A minibinder against a HEAT repeat protein

The binder covers a mostly helical surface of a HEAT repeat domain-containing protein from Pseudomonadota, where exposed aromatic side chains lie beside several glutamates.

Target sequence: MSPVNVDEWLNEILSRDAMTFEEAYWGERPPANEAVPRILQALTAPLDSYTRGKLIELLGECEDLSVLHVLEKELLSPDESMQFWASLSIDALNSLAPWQKSST

Starting sequence of the 87-residue binder: SRVLKELISRVFFARVAFRSTMDPDLVPDVVEELREIVEEAKENGMDPDDVKEMEELVEEADESGNPDMLIYVMRQIQKILKKELNQ

The binder's helix 1 lies against target Ala18, Met19 and Glu22, while its helix 4 runs across target Trp26, Phe84 and Trp85. Both helices reach target Glu57. All structures and outcomes here are predictions from a structural model, unverified by experiment. Each trial mutates the binder and is compared with the running best, initially the starting design.

1. With Arg19→Gln/Asp68→Gly, the binder likely ranks far below the running best. No reliable pose emerges. Binder Arg19 on helix 1 originally forms salt bridges with target Glu22 and Glu57, while Asp68 on helix 4 hydrogen-bonds to target Ser81 and Trp85. Glutamine lacks the charge and glycine has no side chain, so either could explain the loss.

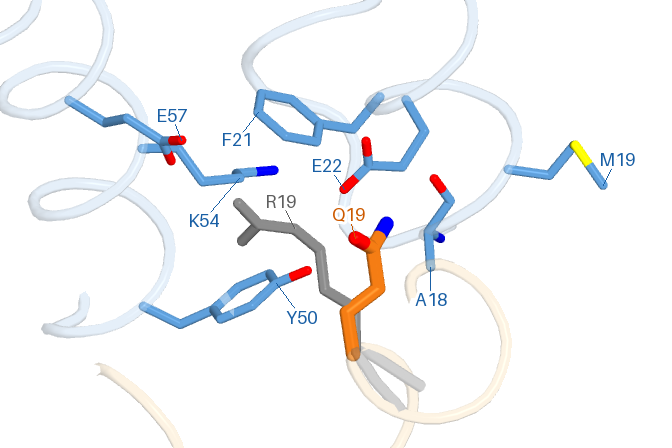
Arg19→Gln overlaid on the earlier pose near target Glu22, Tyr50 and Glu57, with the old side chain gray, the new one orange and target residues blue. Dashes in these pictures mark polar contacts in a single prediction; some don't hold up in repeat predictions, and the text doesn't count them.

2. For Phe12→Trp/Arg19→Tyr/Tyr72→Asn, the predicted consequence is that binding worsens greatly. The model cannot place this variant with confidence. Binder Phe12 on helix 1 normally rests against target Met19, Glu22 and Trp26, and Tyr72 on helix 4 against target Phe84, Trp85 and Leu88. Enlarging one ring, removing the other and neutralizing position 19 may each contribute.

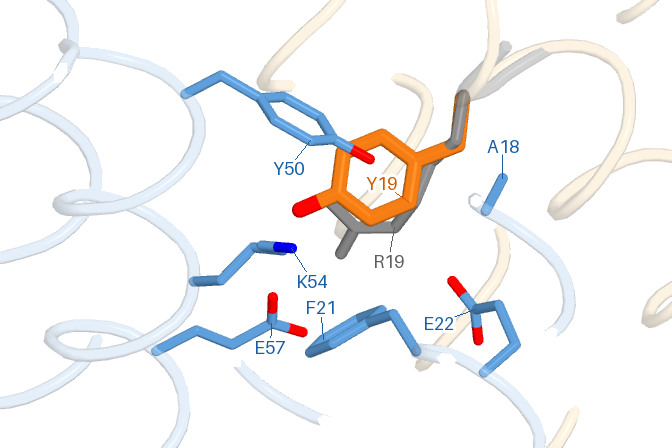
Arg19→Tyr overlaid on the earlier pose near target Phe21, Glu22 and Glu57.

3. Our model suggests that Ile71→Met/Tyr72→Leu severely hinders recognition of the target. The docking again becomes uncertain. Binder Ile71 sits against target Trp85, beside Tyr72. Both replacements are hydrophobic, which suggests that this patch needs a particular shape as well as a nonpolar partner.

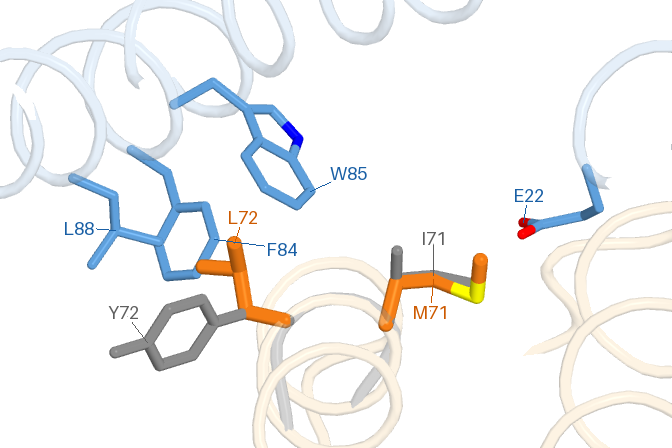
Ile71→Met/Tyr72→Leu overlaid on the earlier pose near target Phe84, Trp85 and Leu88.

4. For the Asp68→Gly/Lys79→Arg variant, the computed result is a large loss relative to the running best. Its pose is unresolved. Binder Lys79 on helix 4 lies against target Trp26 and pairs with target Glu61, a role arginine could in principle fill. Glycine, which cannot make Asp68's side-chain hydrogen bonds and tends to destabilize helices, is the likelier cause.

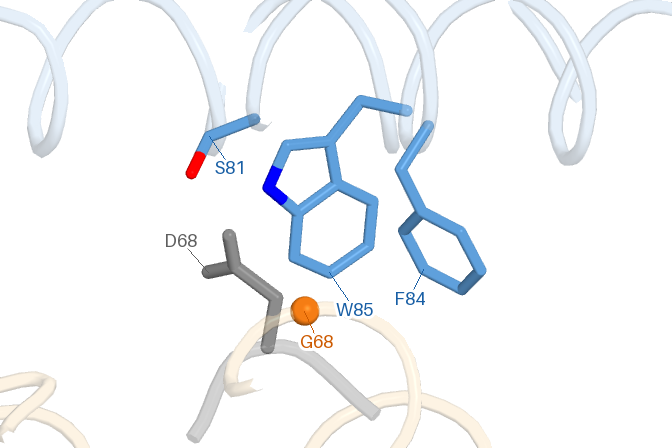
Asp68→Gly beside target Ser81, Phe84 and Trp85.

5. Predicted binding after Phe13→Leu/Arg19→Glu/Tyr72→Lys is much weaker. No dependable complex is found. Binder Phe13 on helix 1 had touched target Met19. Glu19 would bring negative charge toward target Glu22 and Glu57, and Lys72 would replace a ring with a charged chain at a hydrophobic patch, both plausible penalties.

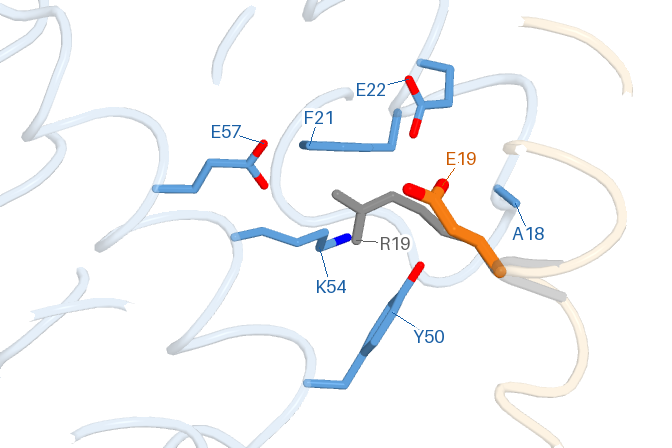
Arg19→Glu overlaid on the earlier pose near target Glu22, Lys54 and Glu57.

6. With Arg15→Lys/Met69→Tyr/Gln78→Arg, the binder likely ranks well below the running best. On binder helix 1, Lys15 keeps the salt bridge to target Glu22 but not the one to Glu57. On helix 4, Tyr69 still meets target Phe84 and Arg78 still meets target Trp26, although Lys82 leaves that tryptophan. These modest changes do not single out a cause.

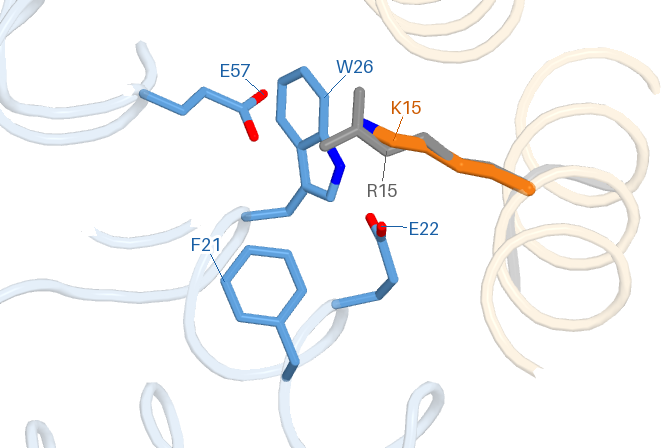
Arg15→Lys beside target Glu22, Trp26 and Glu57.

7. For Arg19→Trp/Gln78→Phe, binding is expected to worsen sharply. Binder Trp19 lies against target Ala18, Phe21, Tyr50 and Lys54 but forms neither of arginine's salt bridges. Binder Phe78 stays on target Trp26, while Lys82 leaves it and Arg75 loses its pairing with target Glu61. Aromatic packing seems a poor substitute for charge pairing here.

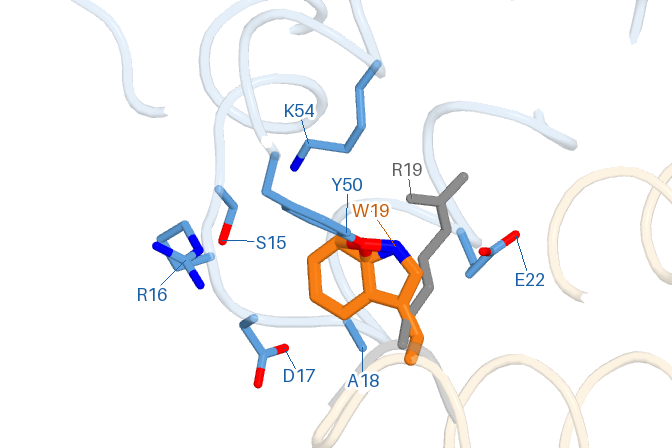
Arg19→Trp beside target Ala18, Glu22, Tyr50 and Lys54.

8. Our model suggests that Lys5→Glu/Phe13→Tyr/Gln78→Arg enhances recognition of the target. All three mutations carry forward in the new running best. Binder position 5, on helix 1, has no stable target contact before or after. Tyr13 stays against target Met19 and Arg78 against target Trp26, which binder Lys82 leaves. Arginine can interact favorably with an aromatic face, but the contacts do not establish which mutation helps.

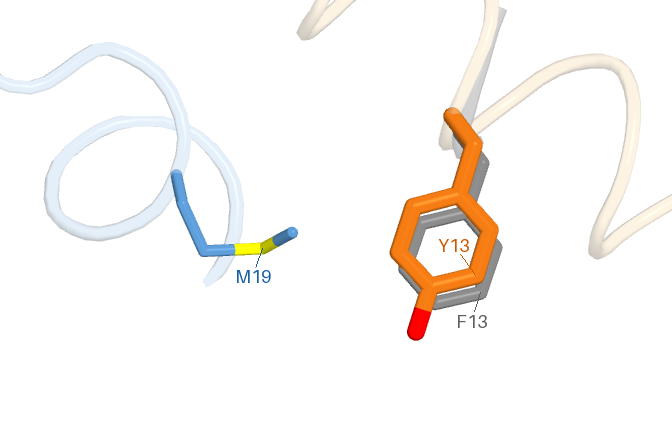
Phe13→Tyr beside target Met19.

9. For the Arg15→Lys/Leu26→Asp/Asn44→Asp variant, the modelled result is rough parity with the running best. The mutations are not kept. Binder positions 26 and 44, on helix 2, have no persistent target contact in either form. Binder Lys15 again gives up target Glu57 and keeps Glu22, while Arg19 packs more against target Glu22 and less against Tyr50. The bridge from position 15 to Glu57 appears dispensable.

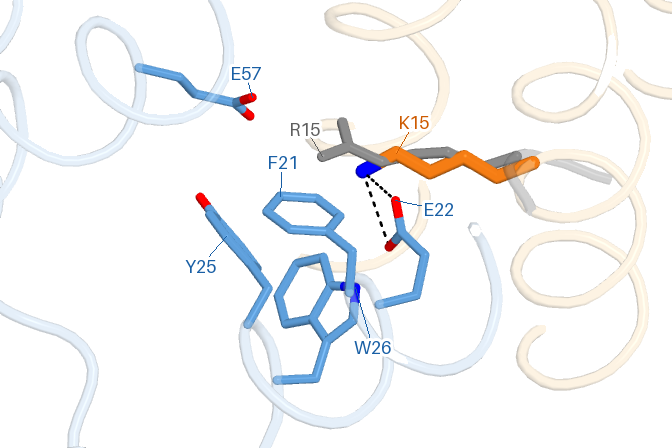
Arg15→Lys beside target Glu22, Tyr25 and Glu57.

10. Predicted binding after Val16→Ile/Arg78→Tyr is weaker. On binder helix 1, Ile16 touches target Ala18, Met19 and Glu22 just as valine does, and Tyr78 remains on target Trp26. The unchanged partners leave the loss unexplained, though crowding at 16 or the missing charge at 78 could contribute.

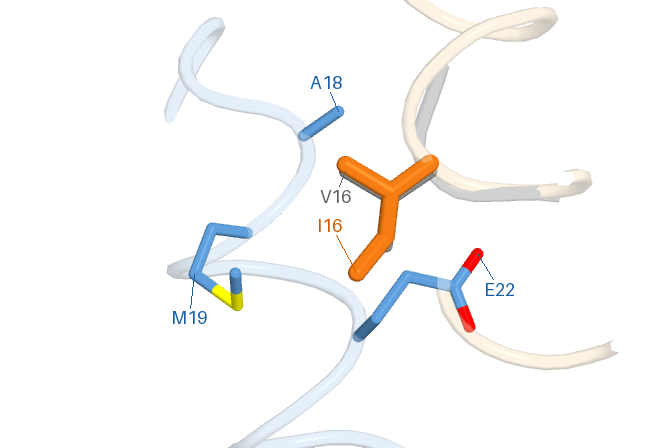
Val16→Ile beside target Ala18, Met19 and Glu22.

11. With Phe12→Thr/Asp68→Tyr, the binder likely falls far below the running best. The model settles on no trustworthy arrangement. Threonine is probably too small to span target Met19, Glu22 and Trp26 as binder Phe12 does. Tyrosine puts a bulky ring where the compact Asp68 hydrogen-bonds to target Ser81 and Trp85.

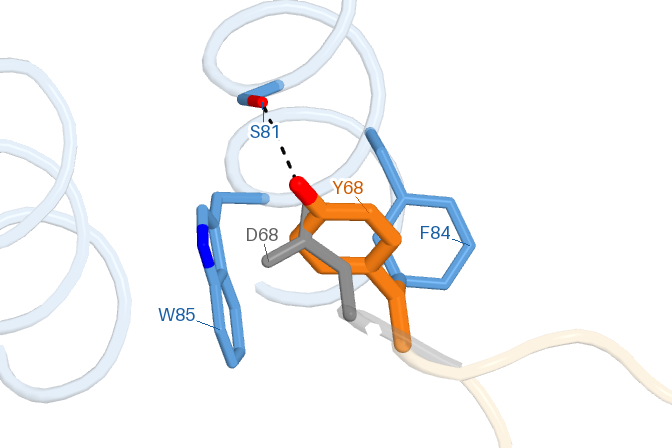
Asp68→Tyr beside target Ser81, Phe84 and Trp85.

12. For Arg15→His/Asp68→Tyr/Lys82→Tyr, binding is predicted to worsen markedly. Binder His15 and Tyr68 hold no lasting target contact, forfeiting the earlier salt bridges and hydrogen bonds. Position 82 on helix 4 trades target Thr104 for a glancing touch on Trp26. The binder shifts, with its Phe12, Tyr13 and Val16 losing target Trp26, Met19 and Ala18 respectively. Losing polar anchors on both helices may be what lets it slip.

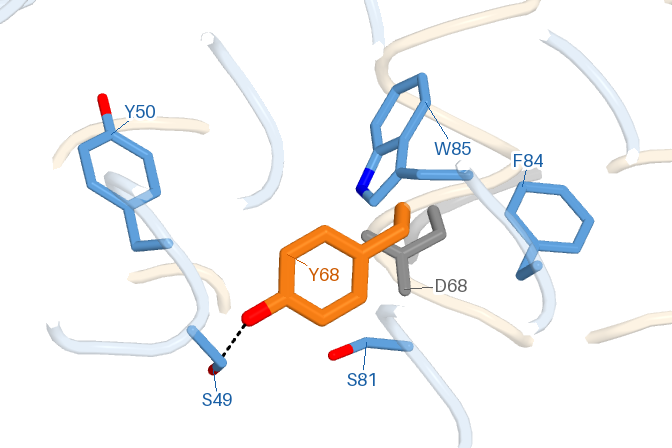
Asp68→Tyr with target Tyr50, Ser81, Phe84 and Trp85.

13. Our model suggests that Phe12→Tyr/Tyr72→Phe hinders recognition of the target. Both binder rings keep their partners: target Met19, Glu22 and Trp26 for position 12, and target Phe84, Trp85 and Leu88 for position 72. One hydroxyl is added and another removed, and the contacts do not reveal which matters.

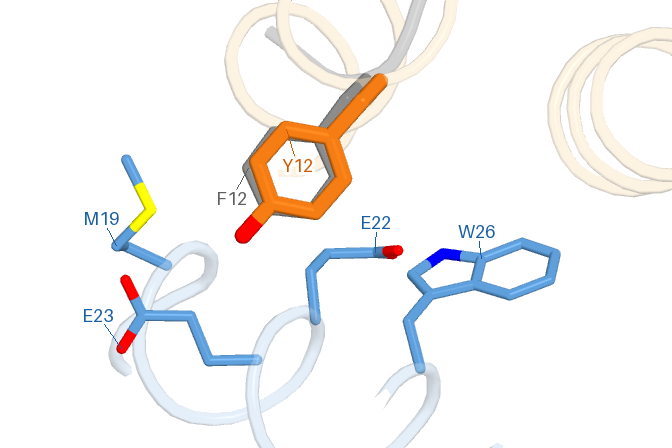
Phe12→Tyr beside target Met19, Glu22 and Trp26.

14. For the Arg15→Lys/Gln76→Glu variant, the computed result is a large gain over the running best. Both mutations carry forward. Binder Lys15 pairs with target Glu22 alone, while Arg19 gains packing on Glu22 and swaps its packing on target Tyr50 for a hydrogen bond. Position 76 on helix 4 has no stable target contact before or after. Since trial 9 also contains Lys15 and shows no gain, Glu76 may help indirectly, but neither mutation is tested alone.

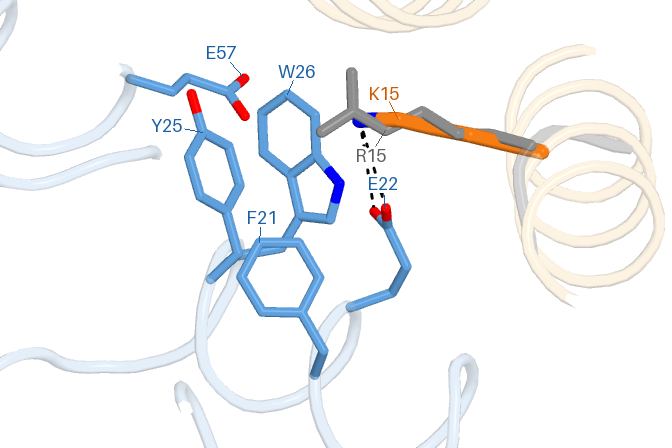
Arg15→Lys beside target Phe21, Glu22 and Glu57.

15. Predicted binding after Asp68→Glu/Asn86→Leu is much weaker. Binder Glu68 keeps the charge, the hydrogen bond to target Ser81 and the packing on Phe84 and Trp85, but loses the hydrogen bond to Trp85. Leu86, late in helix 4, loses only a faint contact with target Ser102. Glutamate's extra methylene may spoil a fit that suits aspartate.

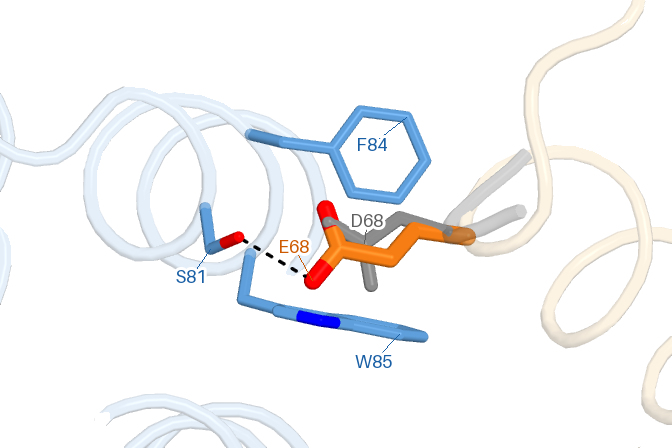
Asp68→Glu beside target Ser81, Phe84 and Trp85.

16. With Arg19→Tyr/Ile71→Met/Arg78→Gln, the binder likely ranks far beneath the running best. Binder Tyr19 touches target Ala18 and Lys54, giving up the salt bridges to Glu22 and Glu57 and the hydrogen bond to Tyr50. Met71 and Gln78 stay on target Trp85 and Trp26 respectively, while binder Arg75 picks up a bridge to target Glu22. As with the other replacements of Arg19, the lost positive charge is a plausible cause.

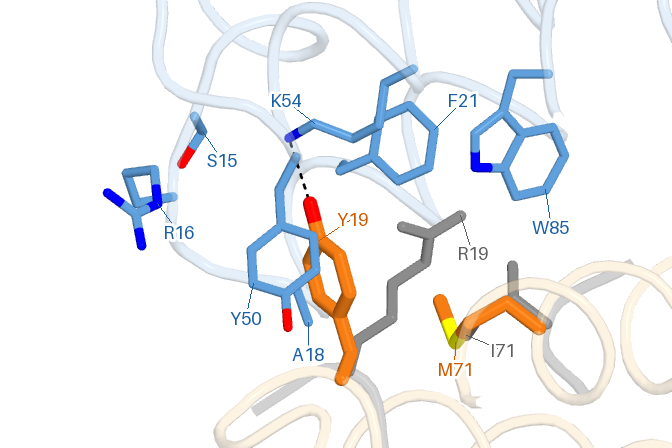
Arg19→Tyr/Ile71→Met with target Ala18, Tyr50, Lys54 and Trp85.

The overall best design comes from trial 14 and carries Lys5→Glu/Phe13→Tyr/Arg15→Lys/Gln76→Glu/Gln78→Arg. It is predicted to bind far better than the starting design, with a confidently modelled interface.

Final sequence: SRVLEELISRVFYAKVAFRSTMDPDLVPDVVEELREIVEEAKENGMDPDDVKEMEELVEEADESGNPDMLIYVMREIRKILKKELNQ

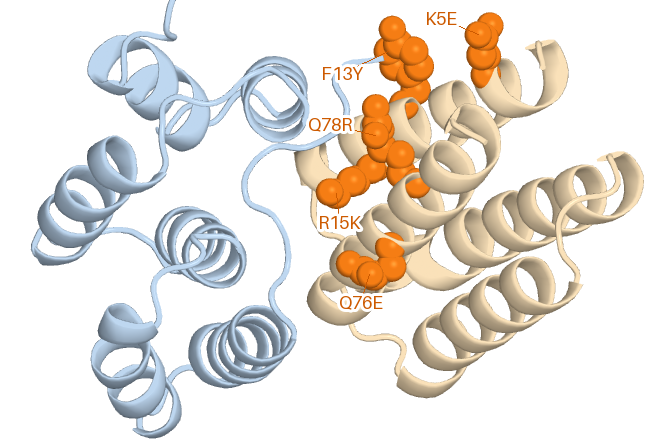
The final complex, with the target pale blue, the binder pale orange and side chains that differ from the start shown as orange spheres.

Because every trial combines mutations, the preferences at single positions are inferences. The predictions favor positive binder residues facing the target's glutamates: Arg19 for Glu22 and Glu57, Lys15 for Glu22, Arg75 for Glu57 and Glu61, and Lys79 for Glu61. They also favor well-fitted packing. Binder Phe12, Tyr13 and Val16 surround target Met19, Arg78 lies on target Trp26, and binder Met69, Ile71 and Tyr72 cover the patch formed by target Phe84, Trp85 and Leu88. Beside that patch, binder position 68 is best served by a short aspartate that hydrogen-bonds to both target Ser81 and Trp85.

On these predictions, avoid neutral or acidic residues at binder position 19, and glycine, tyrosine or glutamate at 68. Be wary of altering the rings at 12 and 72, since even variants that keep every contact partner can be predicted to bind less well.